# A minibinder for a MarR-family regulator, change by change

The target is a DNA-binding transcriptional regulator of the MarR family, from Actinomycetes.

Target sequence: MEEPPNELAWAVHHLATAAAEVDAATARRMGLSAGDFLALKHLMVAEEPIGPVELGRLLGLTSGAATGLVDRLQRAGWVDRAPHPGDRRRQVLTATPRTTEAVLAELHPLAGDIARVSAALPAEHRRLVIDVLHDLARLHRRRTGEGRSSDRAKVE

Starting binder, the first current lead: MNSFLDKVIKLFLKQSLKELEKIKEKGLDDSEEFEYAYKKSKEYLERLENGESVEFDDEFYEKAIRYLRKVRRRQRQ

Structures and outcomes alike are computed here, not measured, so treat every effect below as a likely but unverified prediction from a structural model.

## Glutamine 15 to leucine

Q: Binder Gln15 sits on helix 1. Its side chain hydrogen-bonds to the backbone of target Ala95 and to Thr100, and it rests against Pro97. I'd welcome your opinion on whether glutamine 15 to leucine pushes the predicted affinity of the binder up or down.

A: Down, by the model's reckoning, so the starting design remains the current lead. The model places Leu15 too uncertainly to assign it any contacts. A likely reason is that leucine's side chain cannot form hydrogen bonds, so both of glutamine's are given up.

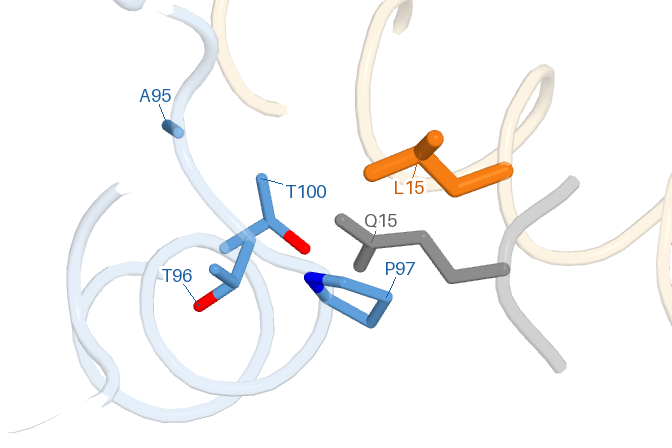
Glutamine 15 to leucine, with the old side chain in gray, the new one in orange and target residues Ala95, Thr96, Pro97 and Thr100 in blue. The close-ups each come from a single predicted structure, whose polar contacts are dashed; the discussion ignores those that don't recur across predictions.

## Phenylalanine 4 to valine, with glutamate 55 to arginine

Q: Binder Phe4, near the start of helix 1, lies against target Lys41, Met44, Val45, Val103 and Leu107. Binder Glu55, in the loop before helix 3, only grazes Ala111, Gly112 and Ala115. Assess whether the variant with both changes is likely to gain or lose affinity for the target.

A: Likely to lose affinity, so the current lead stays. Val4 keeps only Val45 as a firm modelled contact, and Arg55 just brushes Ala111. Valine is much smaller than phenylalanine and probably leaves part of the apolar surface uncovered, though the share owed to arginine is unknown.

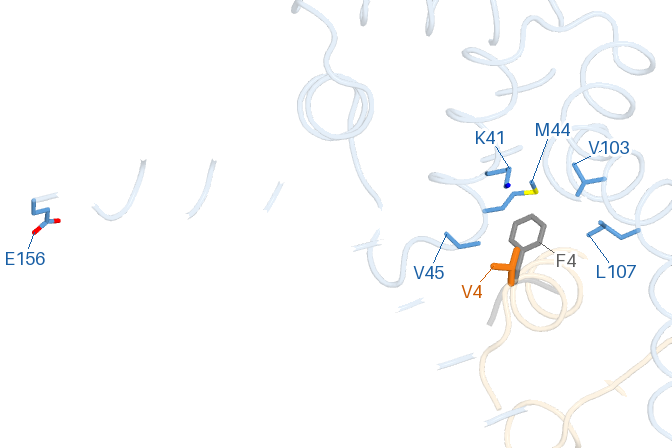
Phenylalanine 4 to valine, beside target residues Lys41, Met44, Val45, Val103, Leu107 and Glu156.

## Leucine 11 to histidine, with glutamate 55 to glutamine

Q: Binder Leu11, midway along helix 1, leans on target Thr100. Glu55 is again the loop residue with slight contact to Ala111, Gly112 and Ala115. Is this predicted to be a worse binder after both changes than the current lead is?

A: Yes, it is predicted to bind worse, and the current lead is kept. Yet His11 still meets Thr100 in the model, and Gln55 settles more firmly against Ala111. The contacts therefore don't explain the drop, and the pair leaves open which change is responsible.

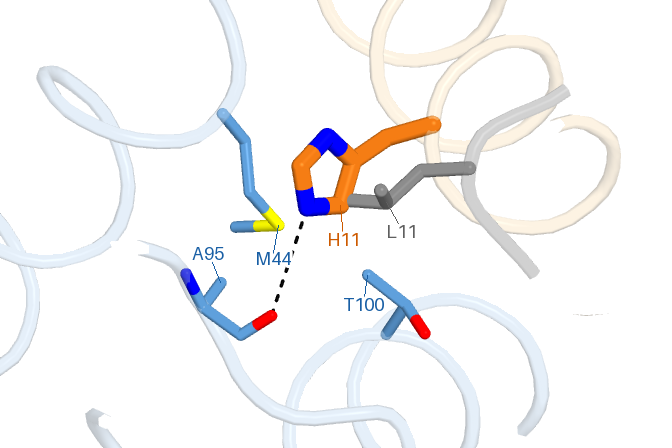
Leucine 11 to histidine, beside target residues Met44, Ala95 and Thr100.

## Glutamine 15 to asparagine, with isoleucine 65 to asparagine

Q: Gln15 makes the two hydrogen bonds described earlier, to the backbone of target Ala95 and to Thr100, and touches Pro97. Binder Ile65, on helix 3, has a faint contact with Glu101. I'd welcome your opinion on whether this pair of changes pushes the predicted affinity up or down.

A: Neither direction, it seems; the prediction is about level, and the current lead is not replaced. Asn15 keeps Pro97 but neither hydrogen bond, and Asn65 has no steady contact. Phe12 also loses Thr100 and Glu101, and Arg69 its salt bridge with Glu101. New contacts from Phe56 to His108 and from Tyr61 to Leu104 may offset these losses.

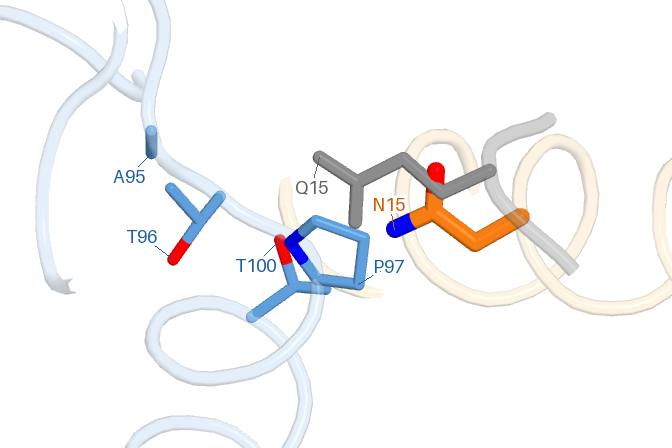
Glutamine 15 to asparagine, beside target residues Ala95, Thr96, Pro97 and Thr100.

## Phenylalanine 56 to leucine

Q: Binder Phe56 is in the loop leading into helix 3. Its side chain lies against target Leu104, and its backbone hydrogen-bonds to His108. Assess whether the phenylalanine 56 to leucine variant is likely to gain or lose affinity for the target.

A: Likely to gain affinity, so this variant becomes the current lead. Leu56 still covers Leu104 in the model, an apolar side chain on an apolar neighbor, but the backbone bond to His108 is no longer seen. The contact list is shorter, so it does not explain the improvement.

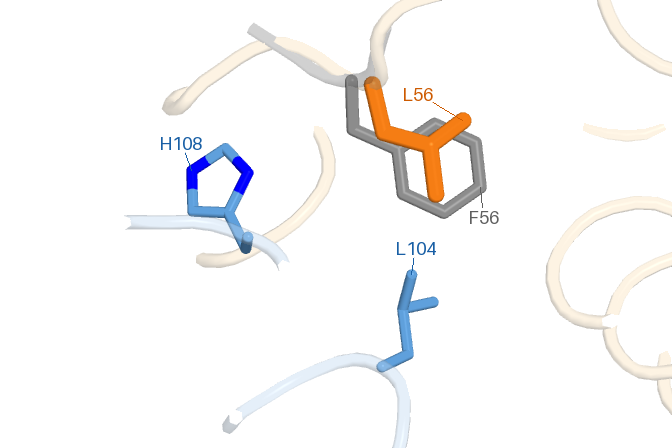
Phenylalanine 56 to leucine, beside target residues Leu104 and His108.

## Isoleucine 9 to glutamine, with glutamate 55 to leucine

Q: Binder Ile9, on helix 1, touches target Leu104. Glu55, in the loop, has only slight contact with Gly112 and Ala115. Is this predicted to be a worse binder after both changes than the current lead is?

A: No, it is predicted to bind better, and both changes are carried forward. Gln9 keeps the Leu104 contact, while Leu55 now rests against His108 and Ala111. Val8 also reaches Leu107. An apolar leucine probably suits Ala111 better than a charged glutamate does, but the two changes are never tested apart.

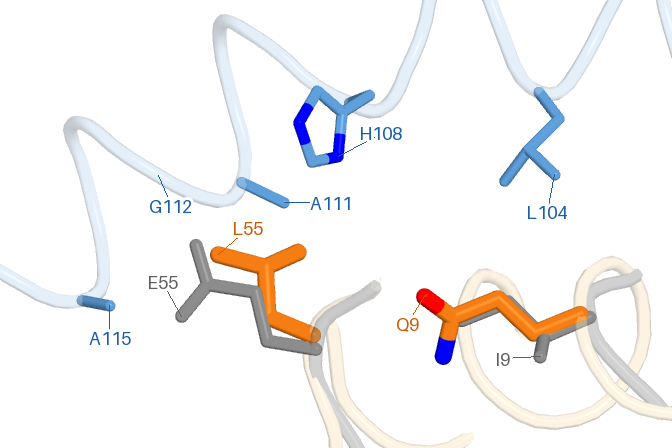
Isoleucine 9 to glutamine and glutamate 55 to leucine, beside target residues Leu104, His108, Ala111, Gly112 and Ala115.

## Leucine 5 to asparagine, with leucine 11 to asparagine

Q: Both residues are on helix 1. Binder Leu5 lies against target Leu107, and Leu11 against Met44 and Thr100. I'd welcome your opinion on whether changing both to asparagine pushes the predicted affinity up or down.

A: Down, and by a large margin in the prediction; the current lead stands. Asn5 has only weak contact with Leu104, Leu107 and Ala111. Asn11's side chain gains a hydrogen bond to the backbone of Met44, while Leu55 loses His108. Swapping two apolar side chains for smaller polar ones probably costs more than one hydrogen bond returns.

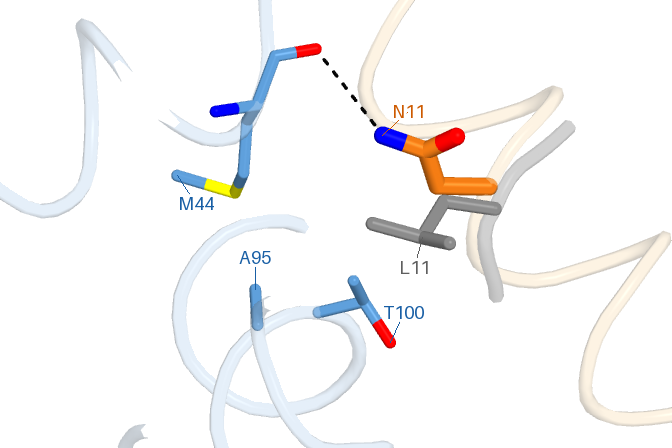
Leucine 11 to asparagine, beside target residues Met44, Ala95 and Thr100.

## Phenylalanine 4 to methionine

Q: Phe4 still covers target Lys41, Met44, Val45, Val103 and Leu107. Assess whether the phenylalanine 4 to methionine variant is likely to gain or lose affinity for the target.

A: Likely neither; the predicted affinity about holds, and the current lead keeps phenylalanine. Met4 is left with Lys41 as its one firm contact, while the side chain of binder Lys7 picks up a hydrogen bond to the backbone of Val45. Methionine is also large and apolar, which may be why the swap is tolerated.

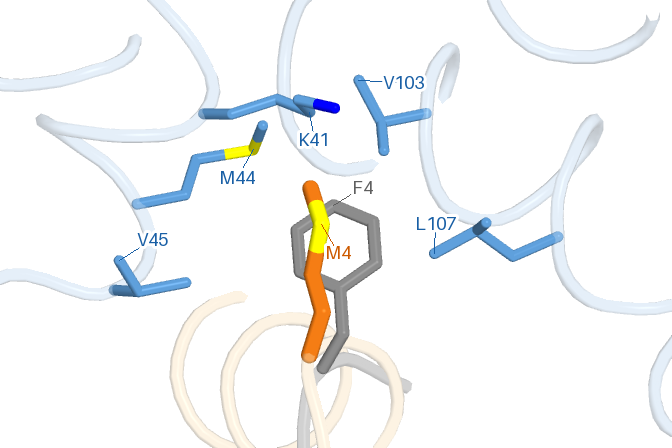
Phenylalanine 4 to methionine, beside target residues Lys41, Met44, Val45, Val103 and Leu107.

## Phenylalanine 12 to tryptophan

Q: Binder Phe12, on helix 1, touches target Thr100, Glu101 and Leu104. Is this predicted to be a worse binder after phenylalanine 12 to tryptophan than the current lead is?

A: No, it is predicted to bind better, and Trp12 joins the current lead. It keeps Thr100 and Leu104. Elsewhere, Tyr61's side chain gains a hydrogen bond to the backbone of Ala105, while Leu56 loses a backbone bond to His108 and Arg72 loses Pro97. Tryptophan's larger aromatic surface may help, though these mixed contacts don't prove it.

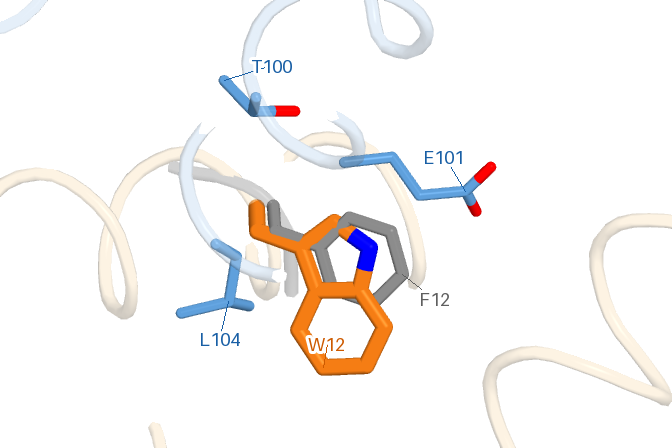
Phenylalanine 12 to tryptophan, beside target residues Thr100, Glu101 and Leu104.

## Glutamate 19 to aspartate, with arginine 72 to tyrosine

Q: Binder Glu19, on helix 1, lightly meets target Pro97. Binder Arg72, on helix 3, forms a salt bridge with Glu101. I'd welcome your opinion on whether these two changes together push the predicted affinity up or down.

A: Down, according to the prediction, so the current lead is unchanged. Neither Asp19 nor Tyr72 has a steady target contact, although Trp12 now touches Glu101. Tyrosine lacks arginine's positive charge and cannot replace the salt bridge, which is a plausible cause, but the aspartate may contribute too.

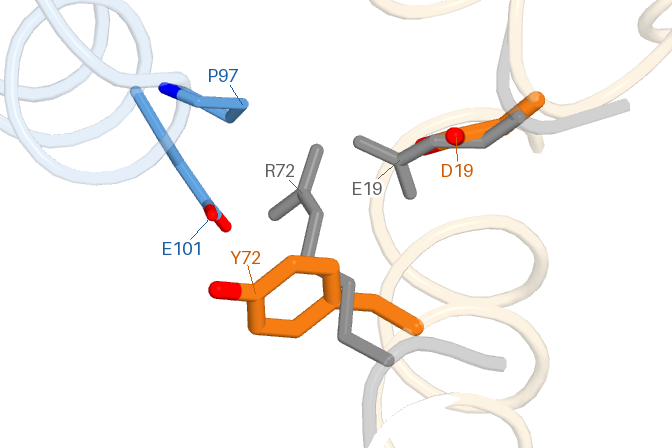
Glutamate 19 to aspartate and arginine 72 to tyrosine, beside target residues Pro97 and Glu101.

## Leucine 11 to glutamine

Q: In the current lead, Leu11 lies against target Met44 and Thr100. Assess whether the leucine 11 to glutamine variant is likely to gain or lose affinity for the target.

A: Likely neither; affinity is predicted to stay about where it is, and the current lead keeps leucine. Gln11 gives up Met44, keeps Thr100 and uses its side chain to hydrogen-bond to the backbone of Ala95. Trp12 also meets Glu101. The new polar contact may roughly pay for the lost apolar one.

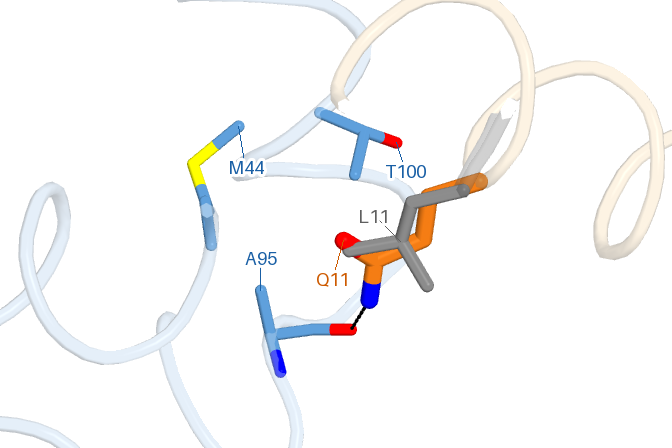
Leucine 11 to glutamine, beside target residues Met44, Ala95 and Thr100.

## Tyrosine 61 to asparagine, with arginine 69 to asparagine

Q: Both residues are on helix 3. Binder Tyr61 lies against target Leu104 and His108, and its side chain hydrogen-bonds to the backbone of Ala105. Binder Arg69 forms a salt bridge with Glu101. Is this predicted to be a worse binder after both changes than the current lead is?

A: Yes, it is predicted to bind far worse, and the current lead is retained. Asn61 has only a trace of contact with His108, and Asn69 the same with Glu101. New contacts from Val8 to Thr100, Gln9 to His108 and Trp12 to Glu101 don't make up for this. Asparagine has neither tyrosine's aromatic bulk nor arginine's charge, which probably matters, though the pair cannot be split.

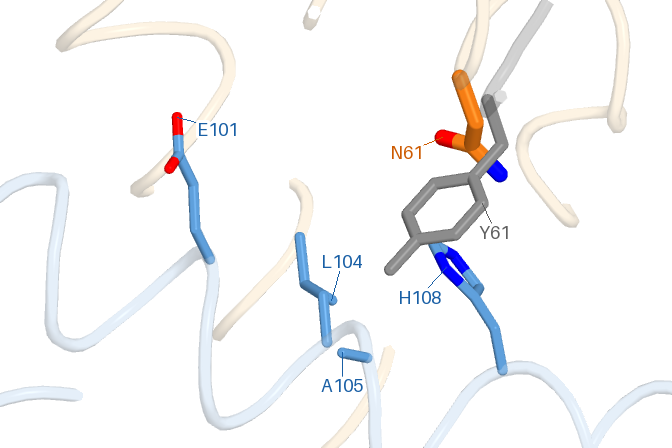
Tyrosine 61 to asparagine, beside target residues Glu101, Leu104, Ala105 and His108.

## Methionine 1 to glycine, with alanine 64 to leucine

Q: Binder Met1 is in the loose stretch before helix 1, and Ala64 is on helix 3. Neither has a steady contact with the target. I'd welcome your opinion on whether the two changes push the predicted affinity up or down.

A: Up, in the prediction, and both changes enter the current lead. Gly1 and Leu64 don't touch the target either. Trp12 gains a hydrogen bond and closer contact with Glu101, while Arg69 loses its salt bridge there. The changed residues make no contacts that would explain the gain, and any effect through the binder's own shape is a guess.

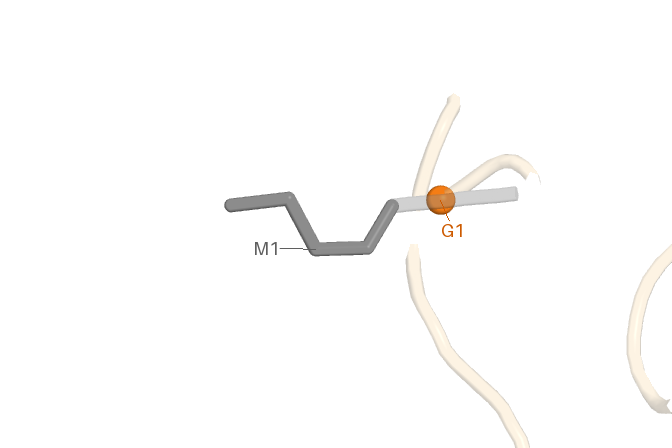
Methionine 1 to glycine, with no target residue close enough to be drawn.

## Phenylalanine 4 to methionine, on the updated lead

Q: Phe4 now touches target Lys154 as well as Lys41, Met44, Val45, Val103 and Leu107. Assess whether the phenylalanine 4 to methionine variant is likely to gain or lose affinity for the target.

A: Likely neither; the predicted affinity is about the same, and the current lead keeps phenylalanine. Met4 retains Lys41 and Val45, and Lys7's side chain again hydrogen-bonds to the backbone of Val45. Trp12 loses its hydrogen bond to Glu101. As before, another large apolar side chain seems to be acceptable here.

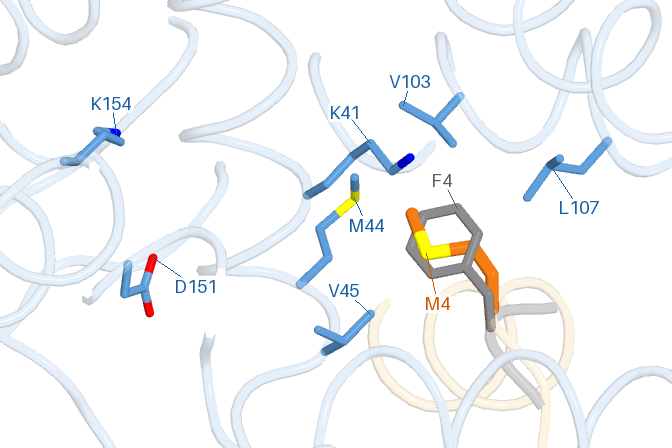
Phenylalanine 4 to methionine on the updated lead, beside target residues Lys41, Met44, Val45, Val103, Leu107, Asp151 and Lys154.

## Phenylalanine 4 to methionine, with leucine 5 to threonine

Q: Phe4 has the same broad set of contacts as in the previous variant's starting point, and its neighbor Leu5 lies against target Leu107. Is this predicted to be a worse binder after both changes than the current lead is?

A: Yes, it is predicted to bind worse, and the current lead holds. Met4 meets Lys41, Val45 and Leu107, but Thr5 only skims Leu107 and Ala111. Hydrogen bonds from Trp12 to Glu101 and from Asp58 to His108 also go. Since methionine alone is predicted to be neutral on this same lead, suspicion falls on threonine, which is smaller and more polar than leucine.

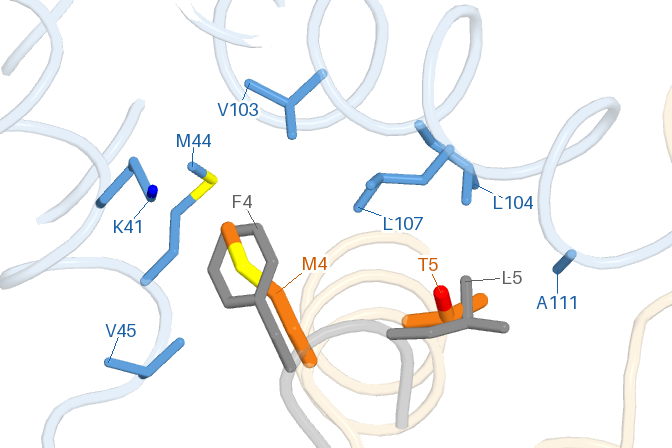
Phenylalanine 4 to methionine and leucine 5 to threonine, beside target residues Lys41, Met44, Val45, Val103, Leu104, Leu107 and Ala111.

## Leucine 56 to isoleucine, with leucine 68 to phenylalanine

Q: Leu56, in the loop, has a slight contact with target His108. Binder Leu68, on helix 3, has a similarly slight one with Glu101. I'd welcome your opinion on whether these two changes push the predicted affinity up or down.

A: Down, the model predicts, so the current lead does not change. Ile56 actually gains contact with His108, including a backbone hydrogen bond, and Leu55 reaches His108 too. Phe68 has no steady contact, and the hydrogen bonds from Trp12 to Glu101 and Asp58 to His108 are lost. With gains and losses mixed, the contacts don't settle the cause.

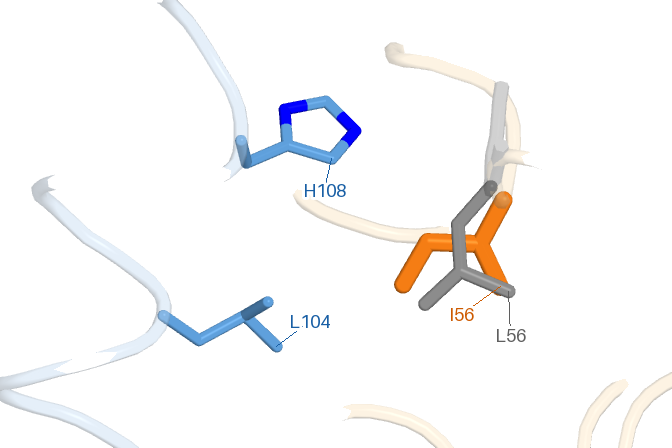
Leucine 56 to isoleucine, beside target residues Leu104 and His108.

## Valine 71 to leucine

Q: Binder Val71 is on helix 3 and has no steady contact with the target. Assess whether the valine 71 to leucine variant is likely to gain or lose affinity for the target.

A: Likely neither; the predicted affinity is about unchanged, and the current lead keeps valine. Leu71 has no steady target contact either. One apolar side chain replaces another away from the interface, so a small effect is unsurprising.

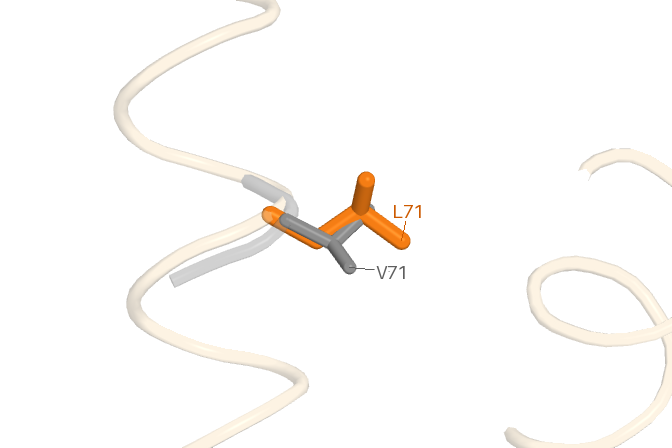
Valine 71 to leucine, with no target residue close enough to be drawn.

## The best design

The overall best is the lead carrying glycine 1, glutamine 9, tryptophan 12, leucine 55, leucine 56 and leucine 64. It is predicted to bind far better than the starting design.

Final binder sequence: GNSFLDKVQKLWLKQSLKELEKIKEKGLDDSEEFEYAYKKSKEYLERLENGESVLLDDEFYEKLIRYLRKVRRRQRQ

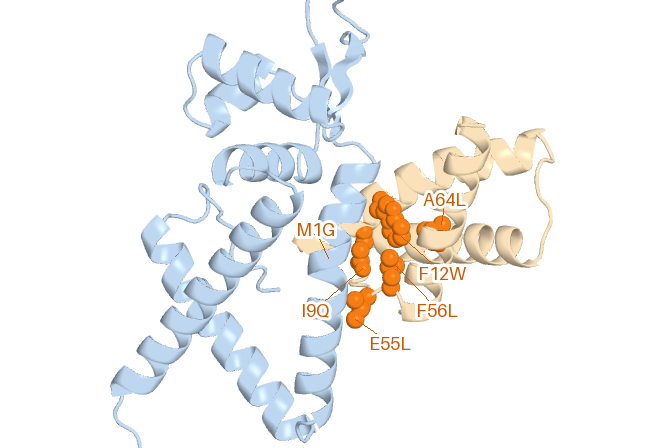
The whole final complex, with the target in pale blue, the binder in pale orange and the side chains that differ from the start as orange spheres.

## What this target wants from a binder

Helix 1 carries much of the modelled interface. At position 4 the predictions favor a large apolar side chain: phenylalanine and methionine score alike, while valine appears only in a weaker pair. Position 5 favors leucine against target Leu107; both variants with a polar residue there are predicted to be worse. Position 11 accepts leucine or glutamine, but histidine and asparagine occur only in weaker pairs. Position 12 favors tryptophan over phenylalanine, near Thr100, Glu101 and Leu104.

Position 15 favors a side chain that can hydrogen-bond near Ala95 and Thr100. Glutamine does this, leucine is predicted to be worse, and asparagine holds level in a pair despite losing those bonds, so the bonds may not be the whole story.

In the loop, leucine is favored over phenylalanine at position 56. Leucine at position 55 looks promising beside Ala111, but it arrived together with glutamine 9.

On helix 3, the predictions favor keeping Tyr61 near Leu104 and His108, and positive charge at positions 69 and 72 to face Glu101. Those lessons rest on paired changes, and the best design itself shows no salt bridge from Arg69.

What to avoid, on these predictions, is trading apolar contacts on helix 1 for small polar side chains, or removing tyrosine and arginine together from helix 3. Residues away from the target deserve attention too: glycine 1 and leucine 64 came with a predicted gain that their own contacts cannot explain.